# Mutating a nanobody against FliT

The target is the flagellar protein FliT from Sporolactobacillus: MSVQQIYEVTLKLKQCAEQQLSNPSIEIVKNLKTQLDLRQRLIEGLTDNYSPEEKVLGKKIVELNKEINEIMTRGKQNLIEEMNNFRHQKKSLTQYRGYNNALLNQSGSFFDRHE

The starting nanobody, numbered sequentially like the target: QVQLQESGGGLVQAGGSLTLSCAVSGLTFSNYDMGWFRQAPGKEREFVAAISWNGDSTYYTDSVKGRFTISRDNAKNTVFLQMNSLKPEDTAVYYCAAQEDELGLSPTHSIFYEYWGQGTQVTVSS

Co-folded model of the target and the binder:
């Protein structure tokens, strides 16, 4: 029942993400945020006692979430490239994590010069 | 092919300690949240602990807080569960699981985990 509601909100999230990719707008971003917040509250209400039907829905939710992430990453990549000099944080940016690790390795070399 | 392989289970007396390990292959480990779940005989699988992909966030069910510690080593593609002050009620099959969660799916709910190990038995005698 609550897994069904999470599935339905996740379908709506995909629709909103597709719309944002095609025709970016502040209203779509607000709706995405609203739907993400709603989904989070529904998820917080879950227990670990799932019917077979709910387990099937869980797999579908995970797959949809991957699709939504791919859609939003495509749009974020375009925005990141335009705003590259701000170095702002995103929850899902593996690329920034790899970049920081590389800088730390180079910093070790740099410190040797002070001795 | 993704594989999650648990190890470190066994029989231990109450008050004792065990360290579970889960070696992961076939995926980019640093992109995945990792979780430990357990299932006692006749009960549903329950959440135990989870750790975010970068290690910055950890989550524990209330009954294990202060006794269990989850950690990960991204260089070795391994997640650990240090279990201290073990109690008979900790007796269960422990499962390692992985989820790639970019958009706020919960690390504490089993239905959102895509990959699972076969489990390792932990038995705590009184």
């Amino acid at each position: 029942m609550s897994v069904q509601q999470i599935y339905e909100v996740t379908l709506k999230l995909k629709q909103c993400a597709e719309q944002q990719l095609s025709n970016p707008s502040i209203e779509i971003v607000k709706n995405l945020k609203t739907q993400l917040d709603l989904r989070q509250r529904l998820i917080e209400g879950l227990t670990d006692n799932y019917s077979p039907e709910e387990k099937v829905l869980g797999k579908k939710i995970v797959e949809l979430n991957k699709e939504i992430n791919e859609i939003m990453t495509r749009g974020k990549q375009n925005l990141i490239e335009e705003m590259n000099n701000f170095r702002h944080q995103k929850k899902s940016l593996t690329q920034y994590r790899g970049y920081n690790n590389a800088l730390l390795n180079q910093s070790g070399s740099f410190f040797d010069r002070h001795e | 092919q993704v594989q999650l392989q648990e190890s470190g289970g066994g029989l231990v007396q109450a008050g004792g300690s065990l360290t579970l390990s889960c070696a992961v292959s076939g995926l980019t480990f640093s992109n995945y949240d990792m979780g430990w779940f357990r299932q006692a005989p006749g009960k549903e699988r329950e959440f135990v602990a989870a750790i975010s992909w970068n290690g910055d966030s950890t989550y524990y069910t209330d009954s294990v807080k202060g006794r269990f510690t989850i950690s990960r080593d991204n260089a070795k593609n391994t997640v650990f569960l240090q279990m201290n002050s073990l109690k008979p009620e900790d007796t269960a099959v422990y499962y390692c699981a992985a989820q790639e969660d970019e958009l706020g799916l919960s690390p504490t709910h089993s239905i959102f985990y895509e990959y699972w190990g076969q489990g390792t038995q932990v038995t705590v005698s009184s």

All structures and binding effects here are predicted from modelled interfaces, not measured.

## Asp101 to Glu, His109 to Phe

Problem: Could these CDR3 mutations boost affinity for the target?

Solution: No, predicted binding falls. Phe109 rests on the target's Ile43 and Leu46 just as histidine does, while Glu101 loses a faint contact with the target's Asn65. The pose shifts without either side chain finding a new partner.

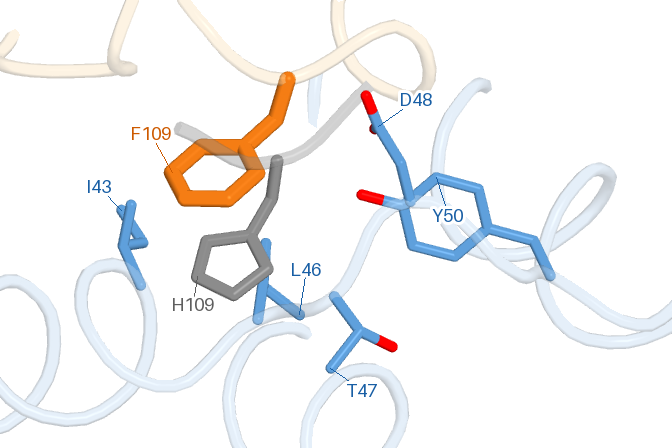
His109 to Phe near the target's Ile43 and Leu46, with the old side chain gray, the new orange and target residues blue. Here and below, any dashes link polar atoms that lie close in one sampled model; the text counts only contacts that most of the models share.

## Leu103 to Ile, Leu105 to Asp, Glu114 to Asp

Problem: Do these CDR3 mutations strengthen binding?

Solution: No, predicted binding is far weaker, and the model cannot place the binder confidently. In the starting design, Leu105 lies against the target's Arg39, Ile61, Val62 and Asn65, and Glu114 forms a salt bridge with its Lys66. Aspartate may be too polar for the first site and too short for the second.

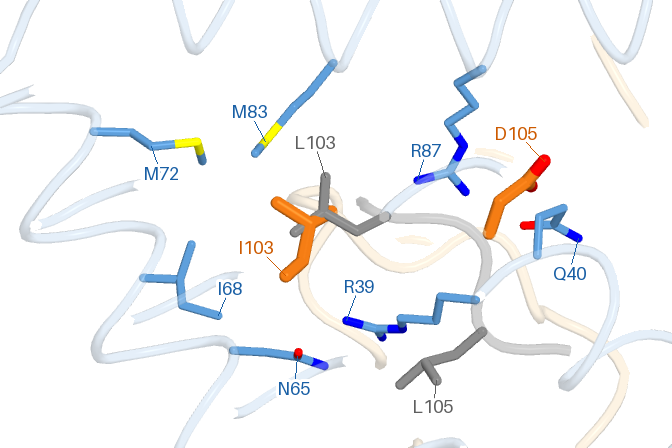
Leu103 to Ile and Leu105 to Asp near the target's Arg39, Asn65 and Met72.

## Asn31 to Ala, Leu105 to Tyr, His109 to Val

Problem: Is this candidate an improvement over the running best?

Solution: No, it is a large predicted step backward. In a shifted pose, Tyr105 abandons leucine's site for the target's Gln40 and Tyr99, perhaps because the ring is too bulky. The smaller Val109 keeps the target's Leu46 but loses Ile43. Position 31, in CDR1, has no steady partner either way.

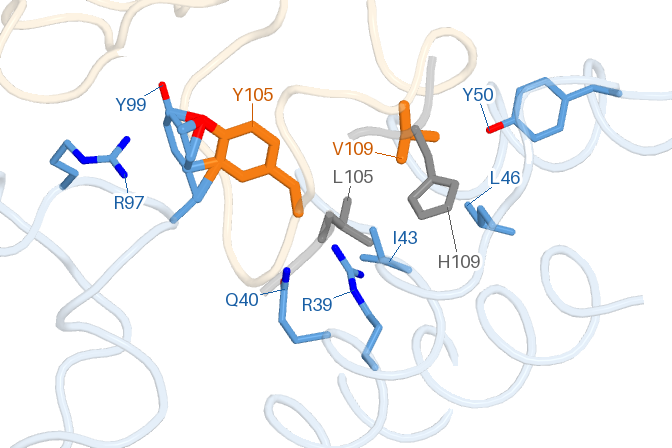
Leu105 to Tyr and His109 to Val near the target's Gln40, Leu46 and Tyr99.

## Asp101 to Asn, Glu102 to Thr, Leu103 to Ile

Problem: Could these CDR3 mutations cost the binder some grip?

Solution: No, the predicted grip tightens greatly, and this candidate becomes the running best. Where Glu102 meets only the target's Asn69, Thr102 also touches Lys66 and hydrogen-bonds to Asn65. Ile103 sits against the target's Leu36 and Met72, and its backbone hydrogen bonds extend from Arg39 to Asn65 and Asn69.

Asn101 has no steady partner, but the shifted pose lets binder Glu100 form a salt bridge with target Lys66. The branched side chains may settle the loop against the helix, though no mutation can be credited alone.

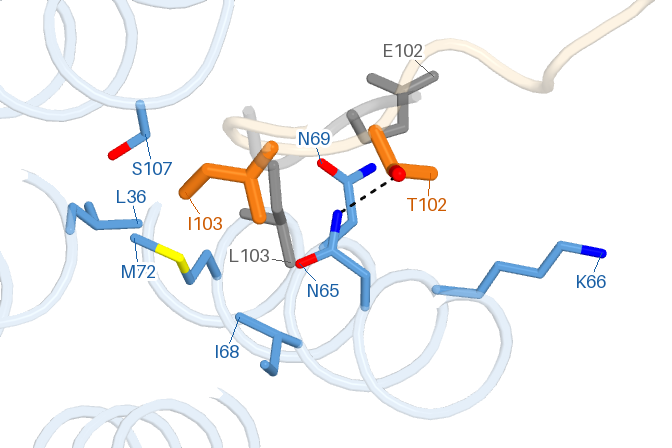
Leu103 to Ile and Glu102 to Thr near the target's Leu36, Asn65 and Asn69, with the old binder laid onto the new pose.

## Asp33 to Ser, Ser57 to Gly, Tyr59 to Leu

Problem: Could these CDR1 and CDR2 mutations boost affinity?

Solution: No, they likely reduce it. Position 59 trades the target's Glu115 for its Phe111 and His114, while Ser33 and, faintly, Gly57 also reach that phenylalanine. However, binder Ile103 loses its backbone bond to target Asn69. Contacts with the target's tail may not compensate for those lost on the helix.

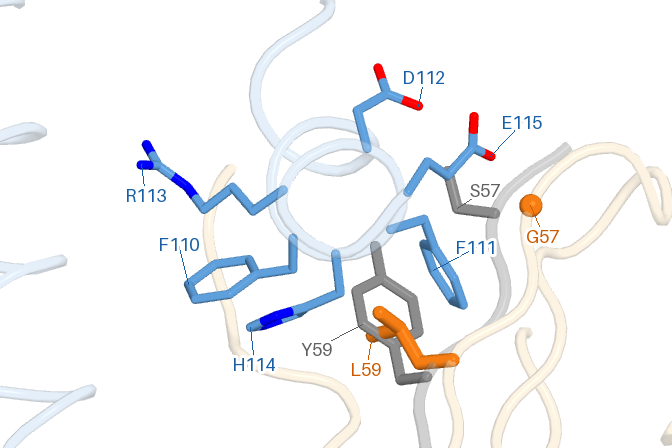
Tyr59 to Leu and Ser57 to Gly near the target's Phe111, His114 and Glu115.

## Tyr59 to Ile, Asn101 to Asp

Problem: Does this pair strengthen binding?

Solution: No, modelled binding gets weaker. Ile59 leaves the target's Glu115 for its Phe111, and Asp101 only grazes its Asn69. Binder Thr102 stops packing against the target's Asn65 and Asn69, which may explain the decline.

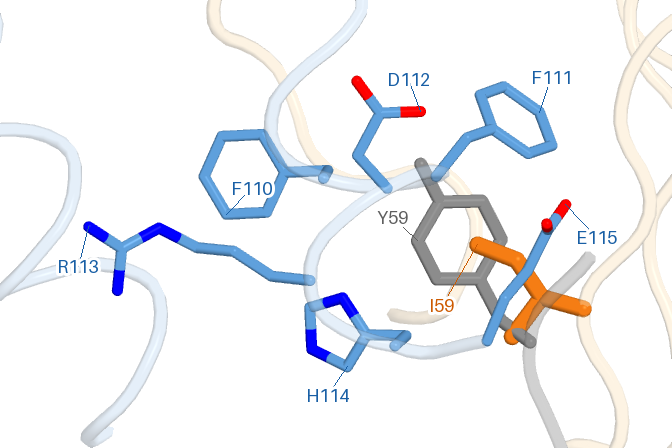
Tyr59 to Ile near the target's Phe111 and Glu115.

## Thr58 to Asn, Pro107 to Tyr, Phe112 to Ile

Problem: Does this candidate improve on the running best?

Solution: No, it is predicted to be far worse. The binder's Phe112 ring spans a hydrophobic patch formed by the target's Ile43, Leu46, Ile61 and Val62. Isoleucine reaches only Val62, plausibly leaving the patch underfilled. Tyr107 merely brushes the target's Asp112, and position 58 stays off the interface.

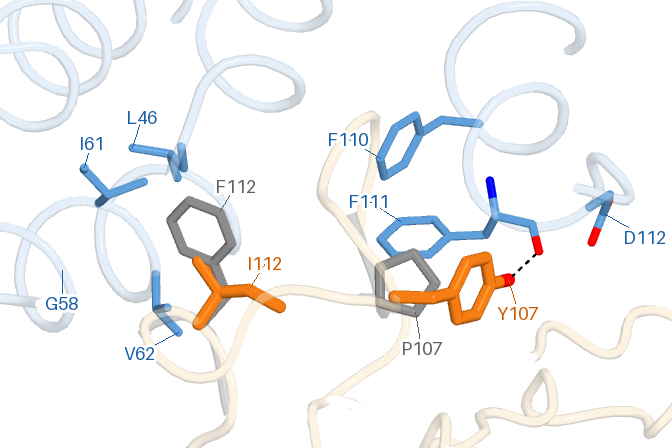
Phe112 to Ile and Pro107 to Tyr near the target's Leu46, Val62 and Asp112.

## Thr58 to Glu, Thr102 to Ile, Ile111 to Leu

Problem: Could these mutations cost the binder some grip?

Solution: Yes, the modelled grip loosens sharply, and the pose moves. Lacking a hydroxyl, Ile102 loses the hydrogen bond to the target's Asn65. Leu111 keeps the target's Val3, Tyr50 and Gly58 but drops Glu54 and Lys55, suggesting that shape matters alongside hydrophobicity. Glu58 finds no steady partner.

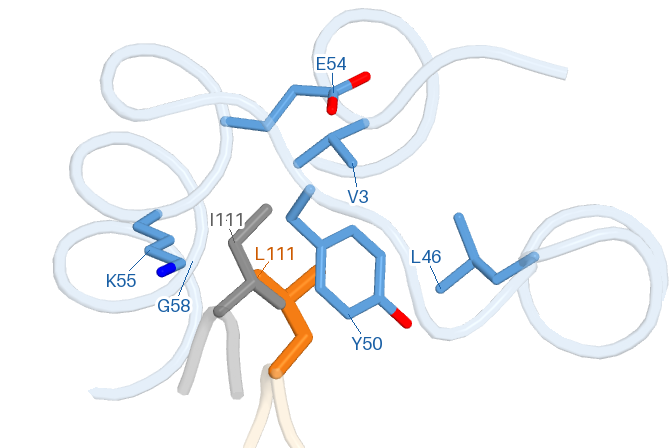
Ile111 to Leu near the target's Val3, Tyr50 and Lys55.

## Tyr59 to Thr, Gly104 to Ala

Problem: Could this pair boost affinity?

Solution: No, binding likely stays level, so the running best stands. Thr59 swaps the target's Glu115 for its Phe111. Where Gly104 makes only glancing contacts, Ala104 forms backbone hydrogen bonds with the target's Arg39 and Gln106. Binder Ile103 loses its own bond to Arg39, so gains and losses may cancel.

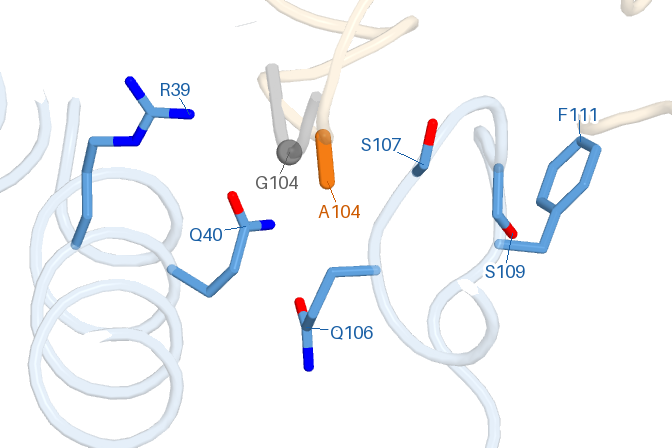
Gly104 to Ala near the target's Arg39 and Gln106.

## Leu105 to Asp, Phe112 to Met, Glu114 to Ile

Problem: Do these CDR3 mutations strengthen binding?

Solution: No, computed binding is much weaker. In a shifted pose, Asp105 gains a salt bridge with the target's Arg39 but leaves Ile61 and Val62. Met112 keeps only Ile61 of the target's patch, and uncharged Ile114 cannot pair with its Lys66. One new salt bridge seems a poor exchange.

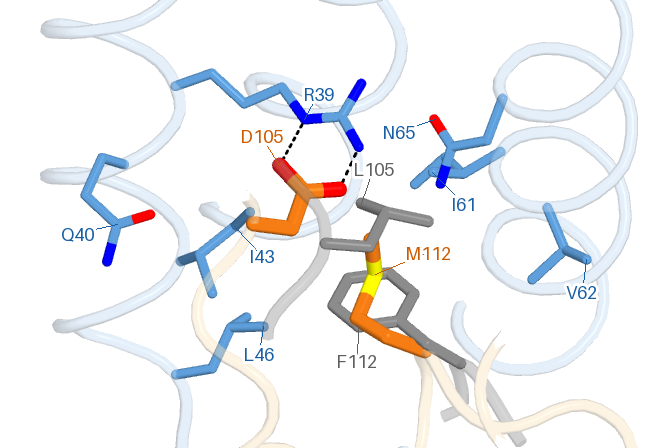
Phe112 to Met and Leu105 to Asp near the target's Arg39, Ile61 and Val62.

## Tyr59 to Asn, Ser106 to Thr

Problem: Is this candidate an improvement over the running best?

Solution: No, the prediction is a large step backward. Asn59 still touches the target's Glu115, while Thr106 leaves its His114 and skims Gln40 and Ile43. The binder's framework Phe47 loses a backbone bond to target Asp48. These modest changes do not explain so large a drop.

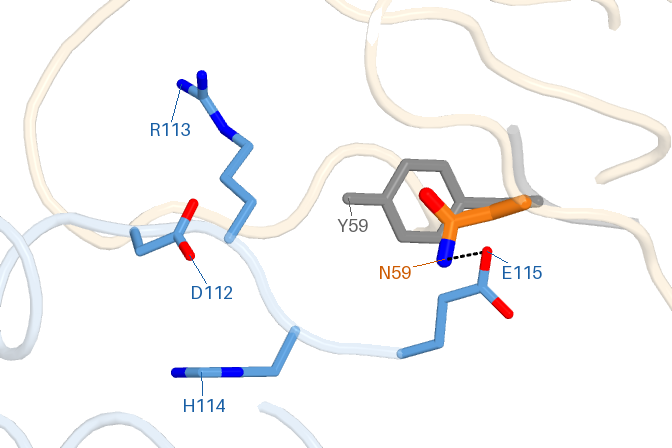
Tyr59 to Asn near the target's His114 and Glu115.

## Asp33 to Asn, Ser52 to Asn

Problem: Could these CDR1 and CDR2 mutations cost the binder some grip?

Solution: No, the predicted grip tightens, making this the running best. Neither original residue has a steady partner. Asn33 still has none, Asn52 grazes the target's Asp112, and binder Ile103 gains contact with target Phe110. Removing a negative charge may suit the target's acidic tail, but the contacts explain little.

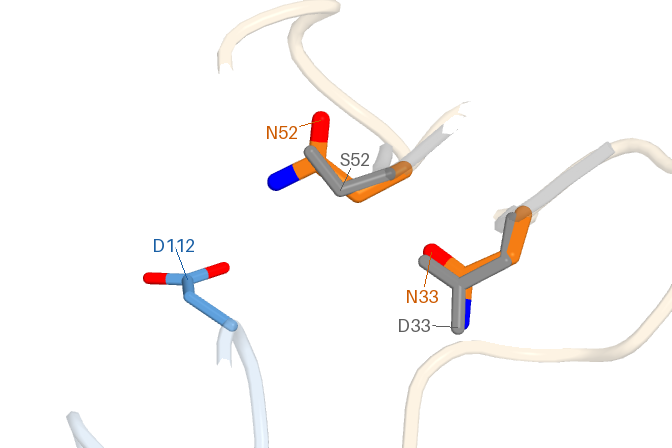
Ser52 to Asn and Asp33 to Asn with the target's Asp112.

## Ser57 to Gly, Thr102 to Pro, Phe112 to Asp

Problem: Could these mutations boost affinity?

Solution: No, they likely reduce it severely, and no reliable pose emerges. Proline removes the hydroxyl that bonds to the target's Asn65, and aspartate puts a charge where a ring covers the hydrophobic patch. Either could be damaging. Ser57 has no steady contact to lose.

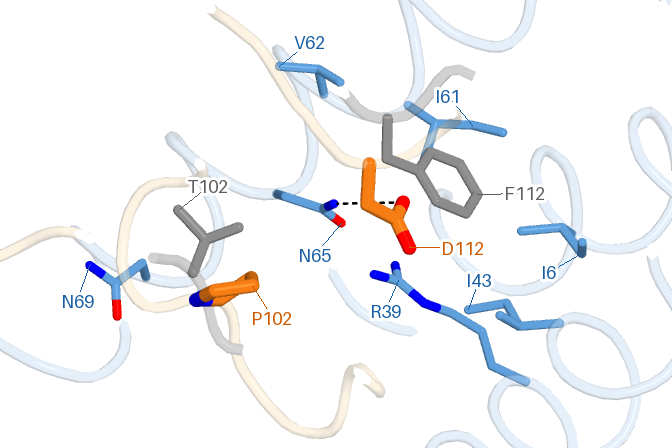
Phe112 to Asp and Thr102 to Pro near the target's Ile43, Ile61 and Asn65.

## Ile103 to Leu, Pro107 to Asn, Ser110 to Pro

Problem: Do these CDR3 mutations strengthen binding?

Solution: No, predicted binding weakens greatly. Leu103 keeps the target's Leu36 and Met72 but loses its Phe111 and the backbone bond to Asn69. Asn107 makes no steady contact, while Pro110 settles against the target's Tyr50. Moving a proline may reshape the loop, as binder His109 also loses a hydrogen bond to target Ile43's backbone.

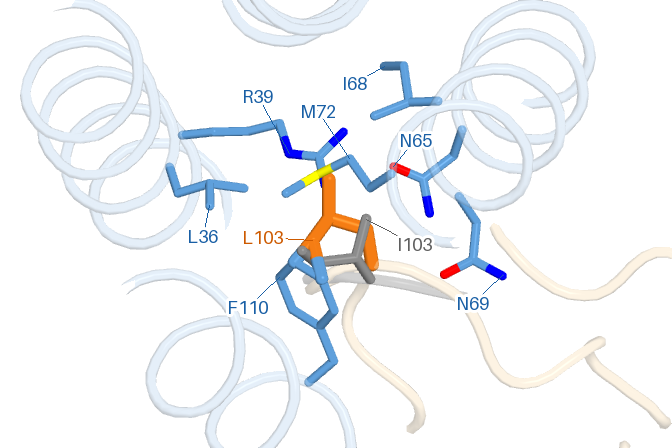
Ile103 to Leu near the target's Leu36, Asn69 and Met72.

## Tyr59 to Asp, Phe112 to Tyr

Problem: Does this candidate improve on the running best?

Solution: No, it is computed to be far worse. The pose shifts, and Tyr112 holds the target's Ile61 and Val62 but loses Ile43 and Leu46. Even one hydroxyl may be unwelcome in this patch. Asp59 also loses the target's Glu115, possibly through charge repulsion, so the blame cannot be separated.

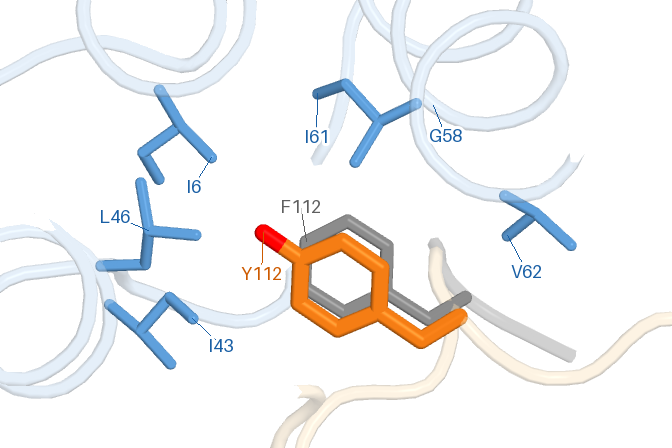
Phe112 to Tyr near the target's Ile43, Leu46, Ile61 and Val62.

## Asn101 to Trp, Phe112 to Val, Glu114 to Asp

Problem: Could these CDR3 mutations cost the binder some grip?

Solution: Yes, the expected grip loosens drastically, leaving no trustworthy pose. Valine is probably too small for the target's hydrophobic patch, and aspartate may fall short of its Lys66. Trp101 adds bulk where asparagine makes only light contacts.

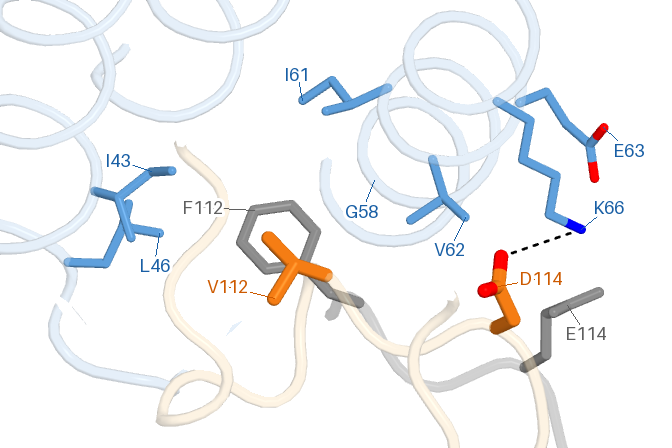
Phe112 to Val and Glu114 to Asp near the target's Ile43, Val62 and Lys66.

## Asn52 to Ser, Asn101 to Asp

Problem: Could these two reversions boost affinity?

Solution: No, binding likely stays level, and the running best stands. Both positions lose faint contacts with the target's Asp112, and binder Ile103 loses target Phe110. Neither asparagine appears essential in this background.

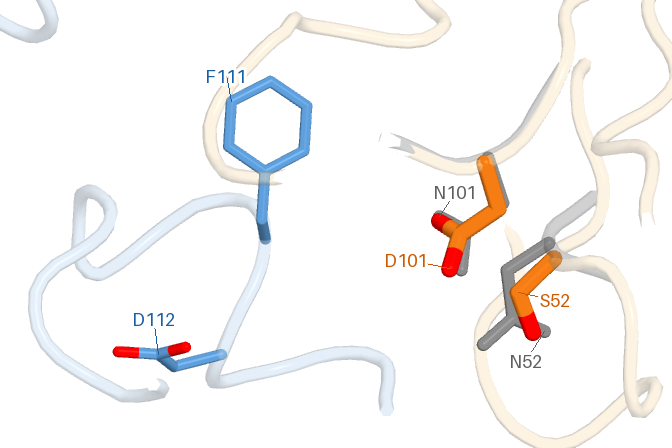
Asn101 to Asp and Asn52 to Ser with the target's Phe111 and Asp112.

## The resulting design

The best design carries Asn33, Asn52, Asn101, Thr102 and Ile103. Its modelled interface is confident, and its predicted binding is far better than the start's.

Its sequence: QVQLQESGGGLVQAGGSLTLSCAVSGLTFSNYNMGWFRQAPGKEREFVAAINWNGDSTYYTDSVKGRFTISRDNAKNTVFLQMNSLKPEDTAVYYCAAQENTIGLSPTHSIFYEYWGQGTQVTVSS

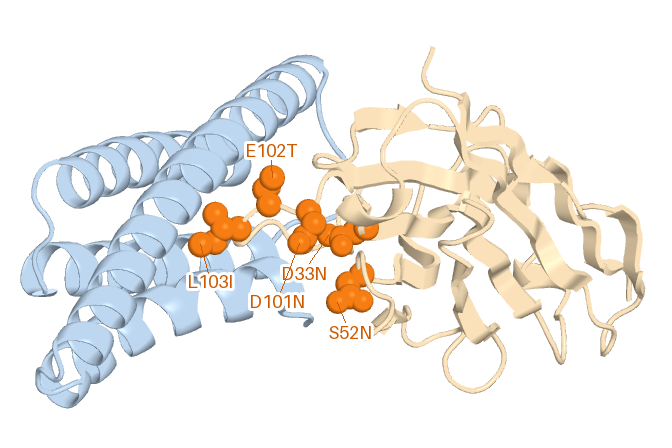
The final complex, with the target pale blue, the binder pale orange and mutated side chains as orange spheres.

## What FliT wants from a binder

The predictions favor an interface carried by CDR3, though every candidate combines mutations, so individual preferences are inferred.

Binder Phe112 covers the target's Ile43, Leu46, Ile61 and Val62, flanked by Leu105 and His109, and every candidate replacing any of the three fares worse. Position 102 favors a small hydrogen-bonding side chain for the target's Asn65. Isoleucine suits position 103, against the target's Leu36 and Met72, and position 111, against its Val3 and Tyr50. Glutamates at 100 and 114 supply charge and reach for the target's Lys66.

The models argue against shrinking the ring at 112, adding polar groups to the hydrophobic patch, or trading helix contacts for contacts with the target's tail.